Design review of a minibinder against Baekduia soli DsbA

An arginine stands out at this site, set in a loop between an alanine and a histidine, with a threonine-rich loop and a short stretch of helix nearby. The target was the disulfide bond formation protein DsbA from Baekduia soli, and the binder was a 63-residue helical protein. Nothing was measured in a laboratory, and every structure and outcome here was computed.

Target sequence: MCTGYGPRTPVDEPRTLTSAPLPGLRDDDHVRGTGELVVMYGDFSCPRCAVVALELAHGGDRVAFRHFALKARHPRAVALARAAEAAALQDAFWAFHDALFSDQGHIDDPHLWQRCATLGLDVARFDADRRSDAVARRVARDLQEGMRAGVTATPALLRPR

Starting binder sequence: SRELRRELNRLLDEGERVVREKGFDLAGYLETARRIRASPPGDVEYYIEYLRAAIEELRKVPR

Modelled complex:
């Protein structure tokens, strides 16, 4: 573990955003891992996001994932973000996140239901929650906050200062 | 292609104008824009498509 005093190791890879101011963590952020925090703005339809998200998971980085879902860019982006938030209401955000990024070829509703079943989630509850106003507002909030912070494409990795 | 690079730069300039007008985080935007301007030729169309969608939404985001 070599991130303590801050060797300028490749934690701040050239392909990521750095130095931008970051709003602090929110009480409802989805966070996993340890060490220095990185905030990822991502889209479950974005192939580049899958690569980055799985690299962060493999490295064990402390990651907060936030949605940056542009329906005009990826037709299923908003629906997938809402699905992950519905899974989050059953304490399965990260399991669903990893399932979506590990298989981006199967993102239609029957496959979402299949993933819920595989994870042991209540499918009827999942289906209701992904359509809820609360989930819709959270997905919209993440996009707006990302844009206020200067995010215009995914993946975007932002580090606190 | 030169034509695509010019369009990418135009979109980044347009995004900058919107960020300035709304008072959003200009430093964050400029860092993003710097990386995108330096993208390899194979990534240029990817970013053009993203920027068109993102700028349209950015105009709608309240301060």
């Amino acid at each position: 573990m070599c991130t303590g005093y801050g060797p300028r190791t490749p934690v701040d890879e050239p392909r990521t955003l750095t130095s931008a101011p970051l709003p602090g963590l929110r009480d409802d952020d989805h966070v996993r891992g340890t060490g220095e925090l990185v905030v990822m703005y991502g889209d479950f339809s974005c192939p580049r996001c899958a690569v980055v998200a799985l690299e962060l998971a493999h490295g064990g980085d402390r990651v907060a994932f936030r949605h940056f879902a542009l329906k005009a860019r990826h037709p299923r982006a908003v629906a997938l973000a809402r699905a992950a938030e519905a899974a989050a209401l059953q304490d399965a955000f990260w399991a669903f996140h990893d399932a979506l990024f590990s298989d981006q070829g199967h993102i239609d509703d029957p496959h979402l239901w299949q993933r819920c079943a595989t994870l042991g989630l209540d499918v009827a509850r999942f289906d209701a929650d992904r359509r809820s106003d609360a989930v819709a507002r959270r997905v919209a909030r993440d996009l707006q906050e990302g844009m206020r912070a200067g995010v215009t494409a995914t993946p975007a990795l932002l580090r606190p200062r | 292609s030169r034509e695509l690079r010019r369009e990418l730069n135009r979109l980044l300039d347009e995004g900058e104008r919107v960020v300035r007008e709304k008072g959003f985080d200009l430093a964050g935007y400029l860092e993003t824009a710097r990386r995108i301007r330096a993208s390899p030729p194979g990534d240029v169309e990817y970013y053009i498509e993203y920027l068109r969608a993102a700028i349209e939404e950015l105009r709608k985001v309240p301060r």

Each design was made from the best one so far, called the reference, and its changes were kept only if it did better. Throughout, the residues being changed belong to the binder, and the residues they touch belong to the target.

Design 1 changed glycine 28 to glutamate in the second helix and glutamate 57 to lysine in the third. Gly28 had grazed Ala20, Ala149 and Gly150, while Glu57 had rested on Leu70, Leu143 and Met147. The binder was now predicted to bind far less readily. No reliable pose emerged, though a new charge beside nonpolar residues and a charge reversal were both plausible costs.

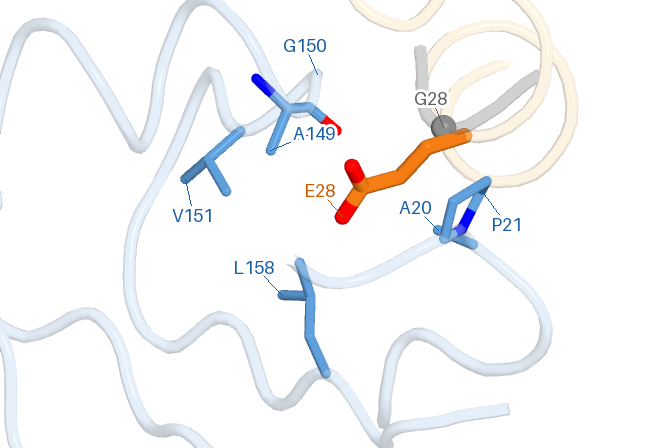
Glycine 28 to glutamate is overlaid near target Ala149 and Gly150, with the old side chain gray, the new one orange and target residues blue. Dashes in these pictures mark polar contacts in a single prediction; a bond that most other predictions lack is treated as absent in the text.

Design 2 changed three loop residues: phenylalanine 24 to asparagine, proline 62 to leucine and arginine 63 to lysine. All had met Arg148, through packing, a backbone hydrogen bond and a glancing contact, respectively. The variant was modelled as associating far less readily than the reference. Its placement was uncertain, but losing an aromatic ring and a rigid proline may have loosened the hold around Arg148.

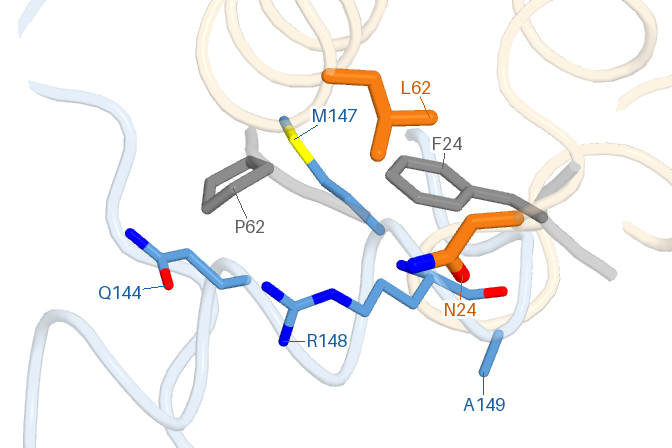
Phenylalanine 24 to asparagine and proline 62 to leucine are overlaid near target Met147 and Arg148.

Design 3 changed aspartate 25 to alanine, glutamate 31 to alanine and tyrosine 50 to glutamate. Loop residue Asp25 had touched Pro21 and Ala149 and made a backbone hydrogen bond with Arg148, while Glu31 had no lasting contact. Tyr50, on the third helix, had lain against Leu70, Arg73, Ala153 and Thr154, hydrogen bonding to the last. Relative to the reference, these changes greatly weakened the predicted association. Ala25 merely packed on Arg148, and Glu50 kept only Ala153 and the Thr154 bond. Binder Tyr46 also lost its bond to Thr154, so both ends of the interface appeared to suffer.

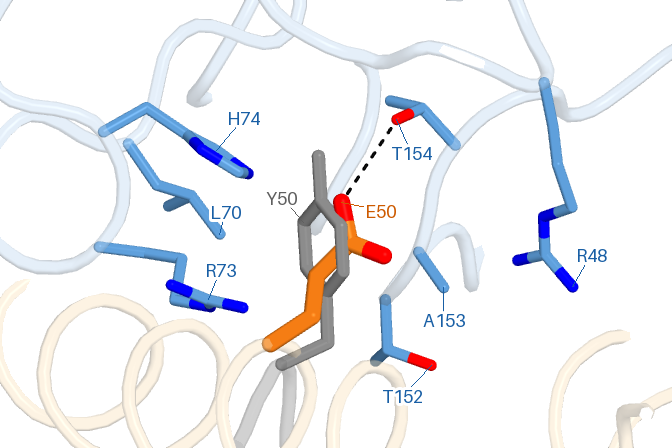
Tyrosine 50 to glutamate is shown with target Arg73, Ala153 and Thr154.

Design 4 paired aspartate 25 to proline, at the Arg148 backbone contact, with tyrosine 50 to glutamate, beside Arg73 and Thr154. The reference was predicted to remain much the better binder. Glu50 formed a salt bridge with Arg73 and hydrogen bonds to His74 and the Thr154 backbone, although binder Glu49 lost its own bridge to Arg73. Pro25 scarcely reached Arg148. Proline has no backbone NH and restricts the chain, which may explain the missing hydrogen bond.

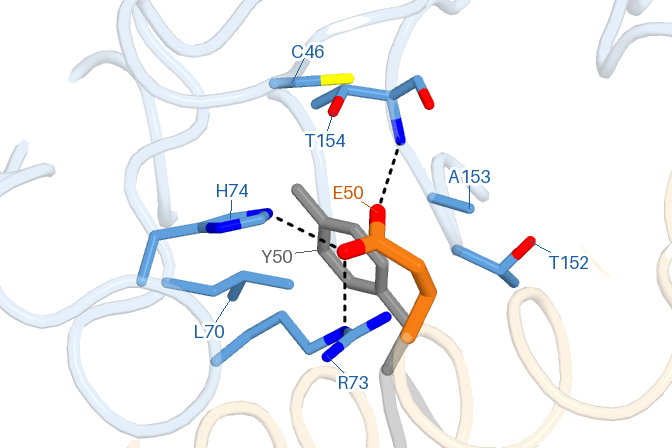
Tyrosine 50 to glutamate is shown with target Arg73, His74 and Thr154.

Design 5 changed tyrosine 29 to histidine, threonine 32 to leucine and tyrosine 50 to glutamate. On the second helix, Tyr29 had packed on Thr152 and Thr32 had bonded to the Gly150 backbone; Tyr50 had spanned Leu70, Arg73 and Thr154. There was reason to expect weaker binding, though the drop was smaller than before. His29 bonded to Gly150 and Thr152, and Leu32 lay against Val151, Thr152, Ala153 and Ala156. Glu50 bonded to Thr154 and again took the Arg73 bridge from binder Glu49. These favorable-looking contacts did not explain the loss.

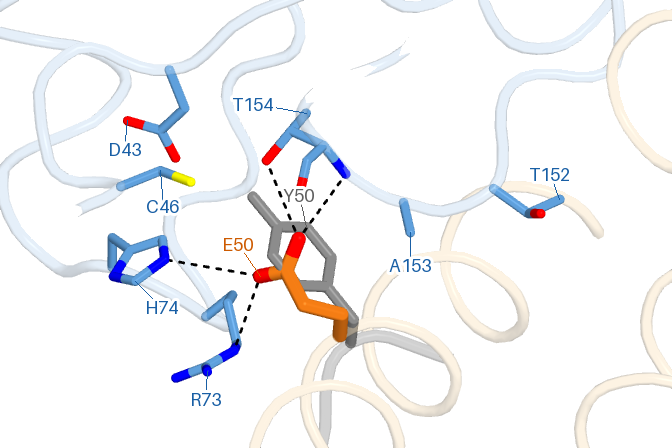
Tyrosine 50 to glutamate is shown with target Arg73, Thr152 and Thr154.

Design 6 changed phenylalanine 24 to leucine, glycine 28 to glutamine and alanine 53 to tryptophan. Phe24 had leaned on Arg148, Gly28 had brushed Ala149 and Gly150, and Ala53, on the third helix, had sat against Ala72 and Arg73. Set against the reference, the variant was computed to bind far more weakly. No dependable pose was found. Tryptophan may have been too large for the space alanine filled, but its effect was not isolated.

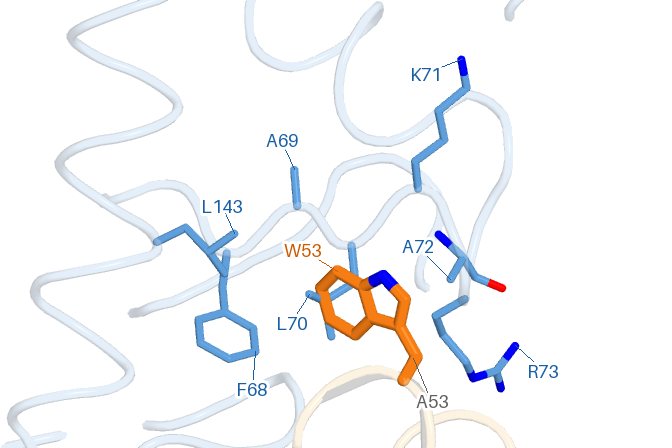
Alanine 53 to tryptophan is overlaid near target Leu70, Ala72 and Arg73.

Design 7 changed tyrosine 50 to arginine, alanine 53 to leucine and proline 62 to lysine. The first two had packed on the Arg73 loop, and Pro62 had bonded to Arg148. The binder was now expected to bind far less readily. It adopted a different pose, with Arg50 meeting Asp103, His106 and His111, Leu53 grazing Gln114 and Lys62 free. Repulsion from target Arg73 could have helped drive it away.

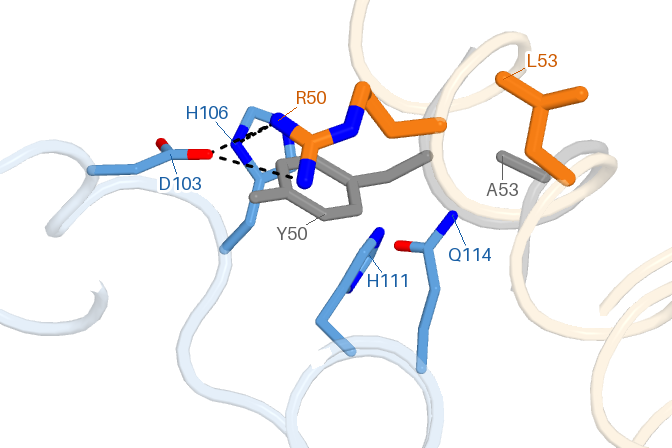
Tyrosine 50 to arginine and alanine 53 to leucine are overlaid near target Asp103, His106, His111 and Gln114.

Design 8 changed tyrosine 46 to tryptophan and arginine 63 to tryptophan. Tyr46, on the third helix, had packed on Arg48 and bonded to the Thr154 backbone, while Arg63 had only brushed Arg148. The predicted association fell far below that of the reference. Trp46 lay on Arg73 and His74 without the Thr154 bond, and Trp63 added little. The pose shifted and binder Asp43 lost its salt bridge with Arg48, suggesting that the larger ring fitted poorly.

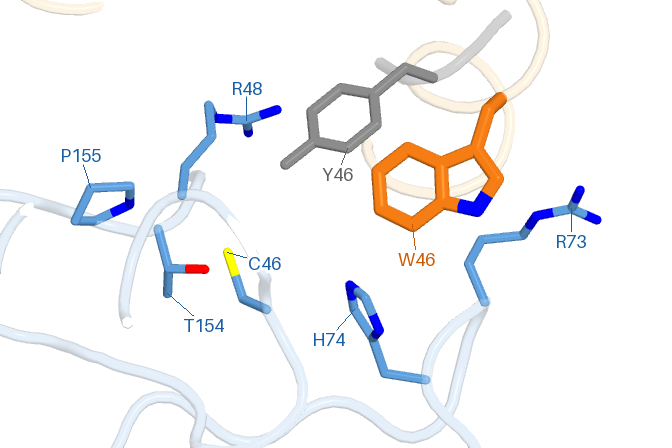
Tyrosine 46 to tryptophan is shown with target Arg48, Arg73, His74 and Thr154.

Design 9 changed tyrosine 29 to isoleucine and leucine 51 to proline, both at positions that had packed on Thr152. The changes greatly weakened the modelled association. The binder could not be placed with confidence, possibly because proline disrupted its third helix.

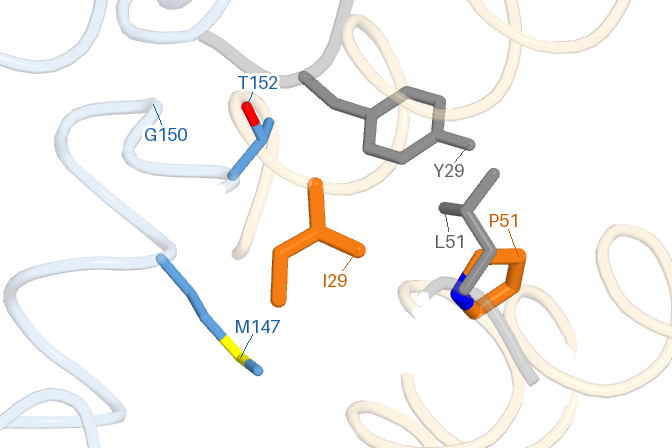
Tyrosine 29 to isoleucine and leucine 51 to proline are shown with target Met147, Gly150 and Thr152.

Design 10 changed arginine 35 to asparagine and tyrosine 50 to tryptophan. Arg35, on the second helix, had no persistent contact, whereas Tyr50 had bonded to Thr154. Predictions left the reference much the better binder. No pose was trustworthy. Tryptophan's extra bulk and lack of a hydroxyl, or asparagine's poor fit to helices, could have contributed.

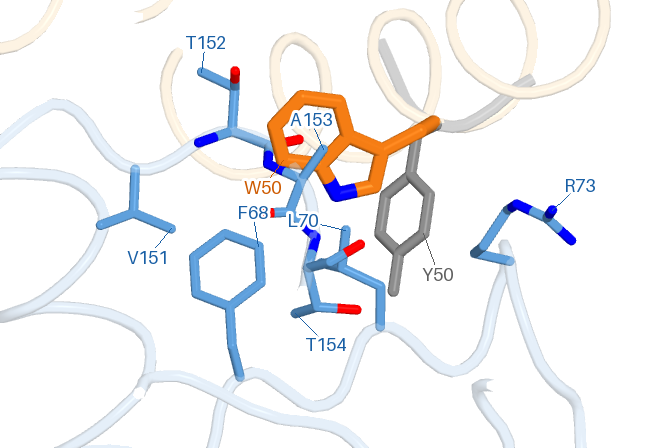
Tyrosine 50 to tryptophan is overlaid near target Leu70, Arg73 and Thr154.

Design 11 changed arginine 35 to alanine, again at a position without steady contact, and valine 61 to glutamate. Val61, in the final loop, had nestled against Gln144, Met147 and Arg148. Much weaker binding was expected. The pose was unresolved, but a carboxylate would probably be costly against Met147, even with an arginine nearby.

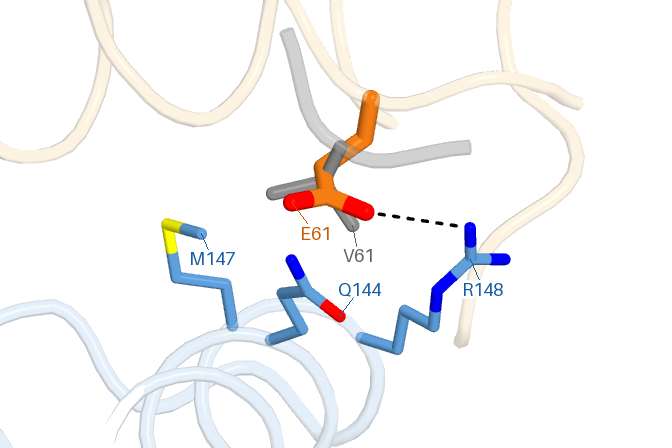
Valine 61 to glutamate is shown with target Gln144, Met147 and Arg148.

Design 12 changed phenylalanine 24 to tyrosine and aspartate 43 to glutamate. Phe24 had packed on Arg148, and Asp43, on the third helix, had formed a salt bridge with Arg48. The variant was predicted to bind far more weakly than the reference. Both contacts survived, but binder Val61 lost Met147 and Arg148. The added hydroxyl may have disturbed that corner, although the contacts hardly accounted for so large a drop.

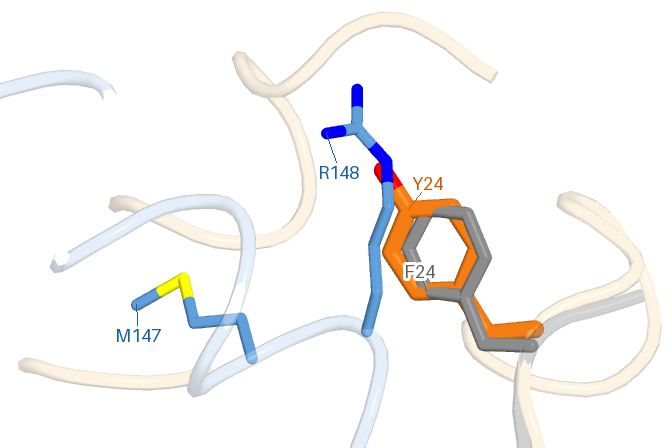
Phenylalanine 24 to tyrosine is shown with target Met147 and Arg148.

Design 13 changed aspartate 25 to asparagine and glycine 28 to glutamine. Asp25 had held the Arg148 backbone, and Gly28 had made only faint contacts around Ala149. The binder was now predicted to bind more readily, and this design became the reference. Asn25 kept the backbone bond, while Gln28 packed on Ala149, Gly150 and Leu158. The pose shifted, bringing binder Phe24 onto Met147 and binder Tyr46 onto Arg73 and His74, while their neighbors Thr32 and Asp43 in the binder let go of Gly150 and Arg48. Neutral amides probably suited this largely nonpolar patch. Gln28 had also appeared in design 6, so its value may have depended on the accompanying changes.

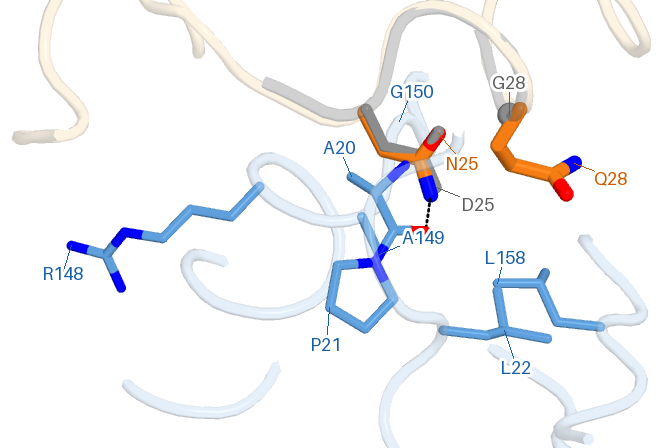
Aspartate 25 to asparagine and glycine 28 to glutamine are overlaid near target Arg148, Ala149, Gly150 and Leu158.

Design 14 changed phenylalanine 24 to glutamate and asparagine 25 to serine. Phe24 had covered Met147 and Arg148, and Asn25 had bonded to the Arg148 backbone. The variant was modelled as associating far less readily than the new reference. In a different pose, Glu24 touched Gln144 and formed a salt bridge with Arg148, which Ser25 only grazed. The bridge apparently could not replace the ring packing and backbone bond.

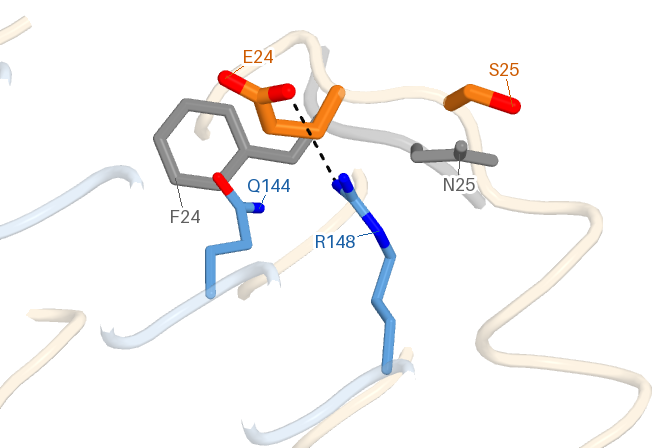
Phenylalanine 24 to glutamate and asparagine 25 to serine are overlaid near target Gln144 and Arg148.

Design 15 changed phenylalanine 24 to threonine and tyrosine 46 to tryptophan. Phe24 had rested on Met147 and Arg148, while Tyr46 had packed on Arg73 and bonded to His74. Relative to the reference, the pair greatly weakened the predicted association. No clear pose formed, perhaps because one end lost a ring while the other gained too much bulk.

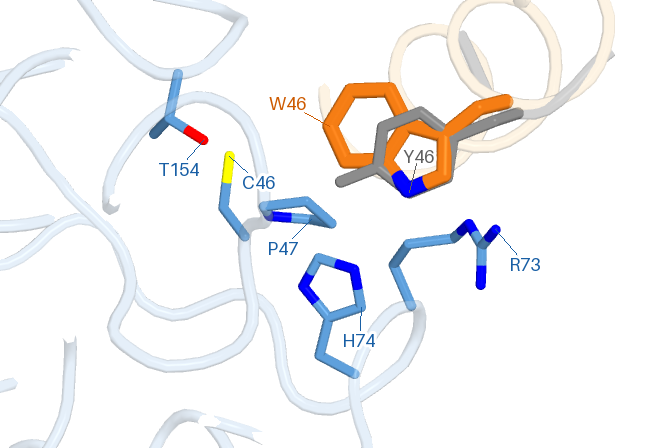
Tyrosine 46 to tryptophan is overlaid near target Arg73, His74 and Thr154.

Design 16 changed threonine 32 to leucine, tyrosine 46 to histidine and tyrosine 50 to glutamate. Thr32 had no steady partner in the reference. Both tyrosines had lain on Arg73 and His74, with Tyr50 also reaching Phe68, Leu70 and Ala153. The reference was predicted to be outperformed, and all three changes were kept. Leu32 packed on Val151 and Leu158, His46 bonded to Arg73 and the Thr154 backbone, and Glu50 made a salt bridge with Arg73 and hydrogen bonds to Thr154. As the pose shifted, binder Arg35 reached the Leu157 backbone. Leu32 and Glu50 had both been in design 5, so the gain probably relied on context, such as the smaller His46, the retained Tyr29 or the inherited Asn25 and Gln28.

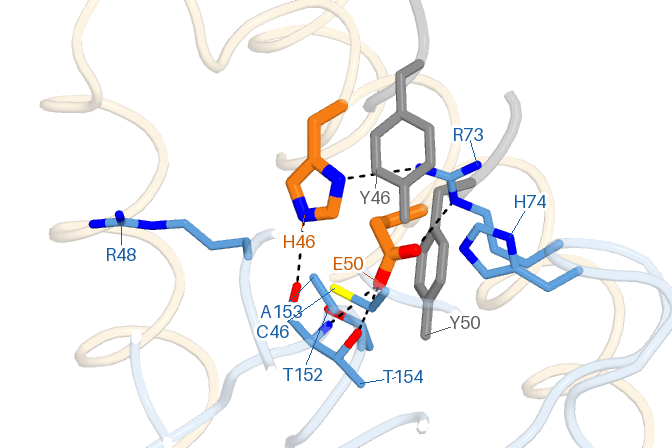
Tyrosine 50 to glutamate and tyrosine 46 to histidine are shown with target Arg73, His74 and Thr154.

Design 16 was the best overall, with a confidently modelled interface and predicted binding far better than at the start. It carried Asn25, Gln28, Leu32, His46 and Glu50.

Final binder sequence: SRELRRELNRLLDEGERVVREKGFNLAQYLELARRIRASPPGDVEHYIEELRAAIEELRKVPR

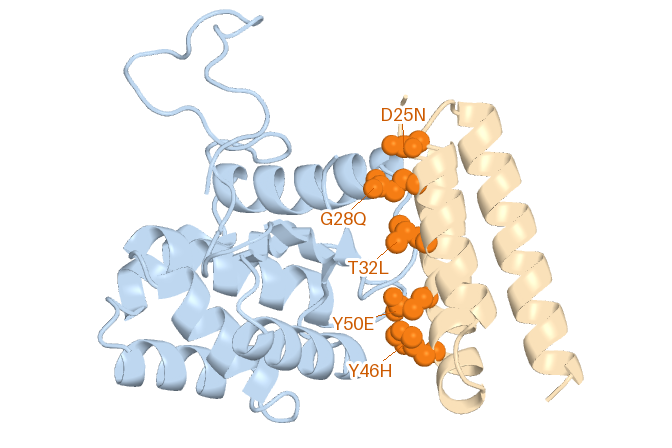
The whole final complex is shown with the target pale blue, the binder pale orange and the side chains that differ from the start as orange spheres.

No change was tested alone, so the predictions favored combinations. Around target Met147 and Arg148, they favored phenylalanine at binder position 24, a residue at 25 that preserved the backbone bond, and the original Val61 and Pro62. Along target Ala149 to Thr152 and Leu158, they favored uncharged packing from binder Gln28, Tyr29 and Leu32, with binder Arg35 reaching the strand backbone. At target Arg73 and Thr154, they favored compact hydrogen-bonding side chains, His46 with Glu50, beside a small Ala53; Glu50 helped in no other combination tried.

The predictions disfavored every design that replaced binder Phe24, put tryptophan at 46, 50 or 53, placed arginine at 50, introduced proline at 25 or 51, or altered the charge at 28, 57 or 61. A new salt bridge was not enough on its own, and the favored designs held both the Arg73 and Arg148 ends of the site.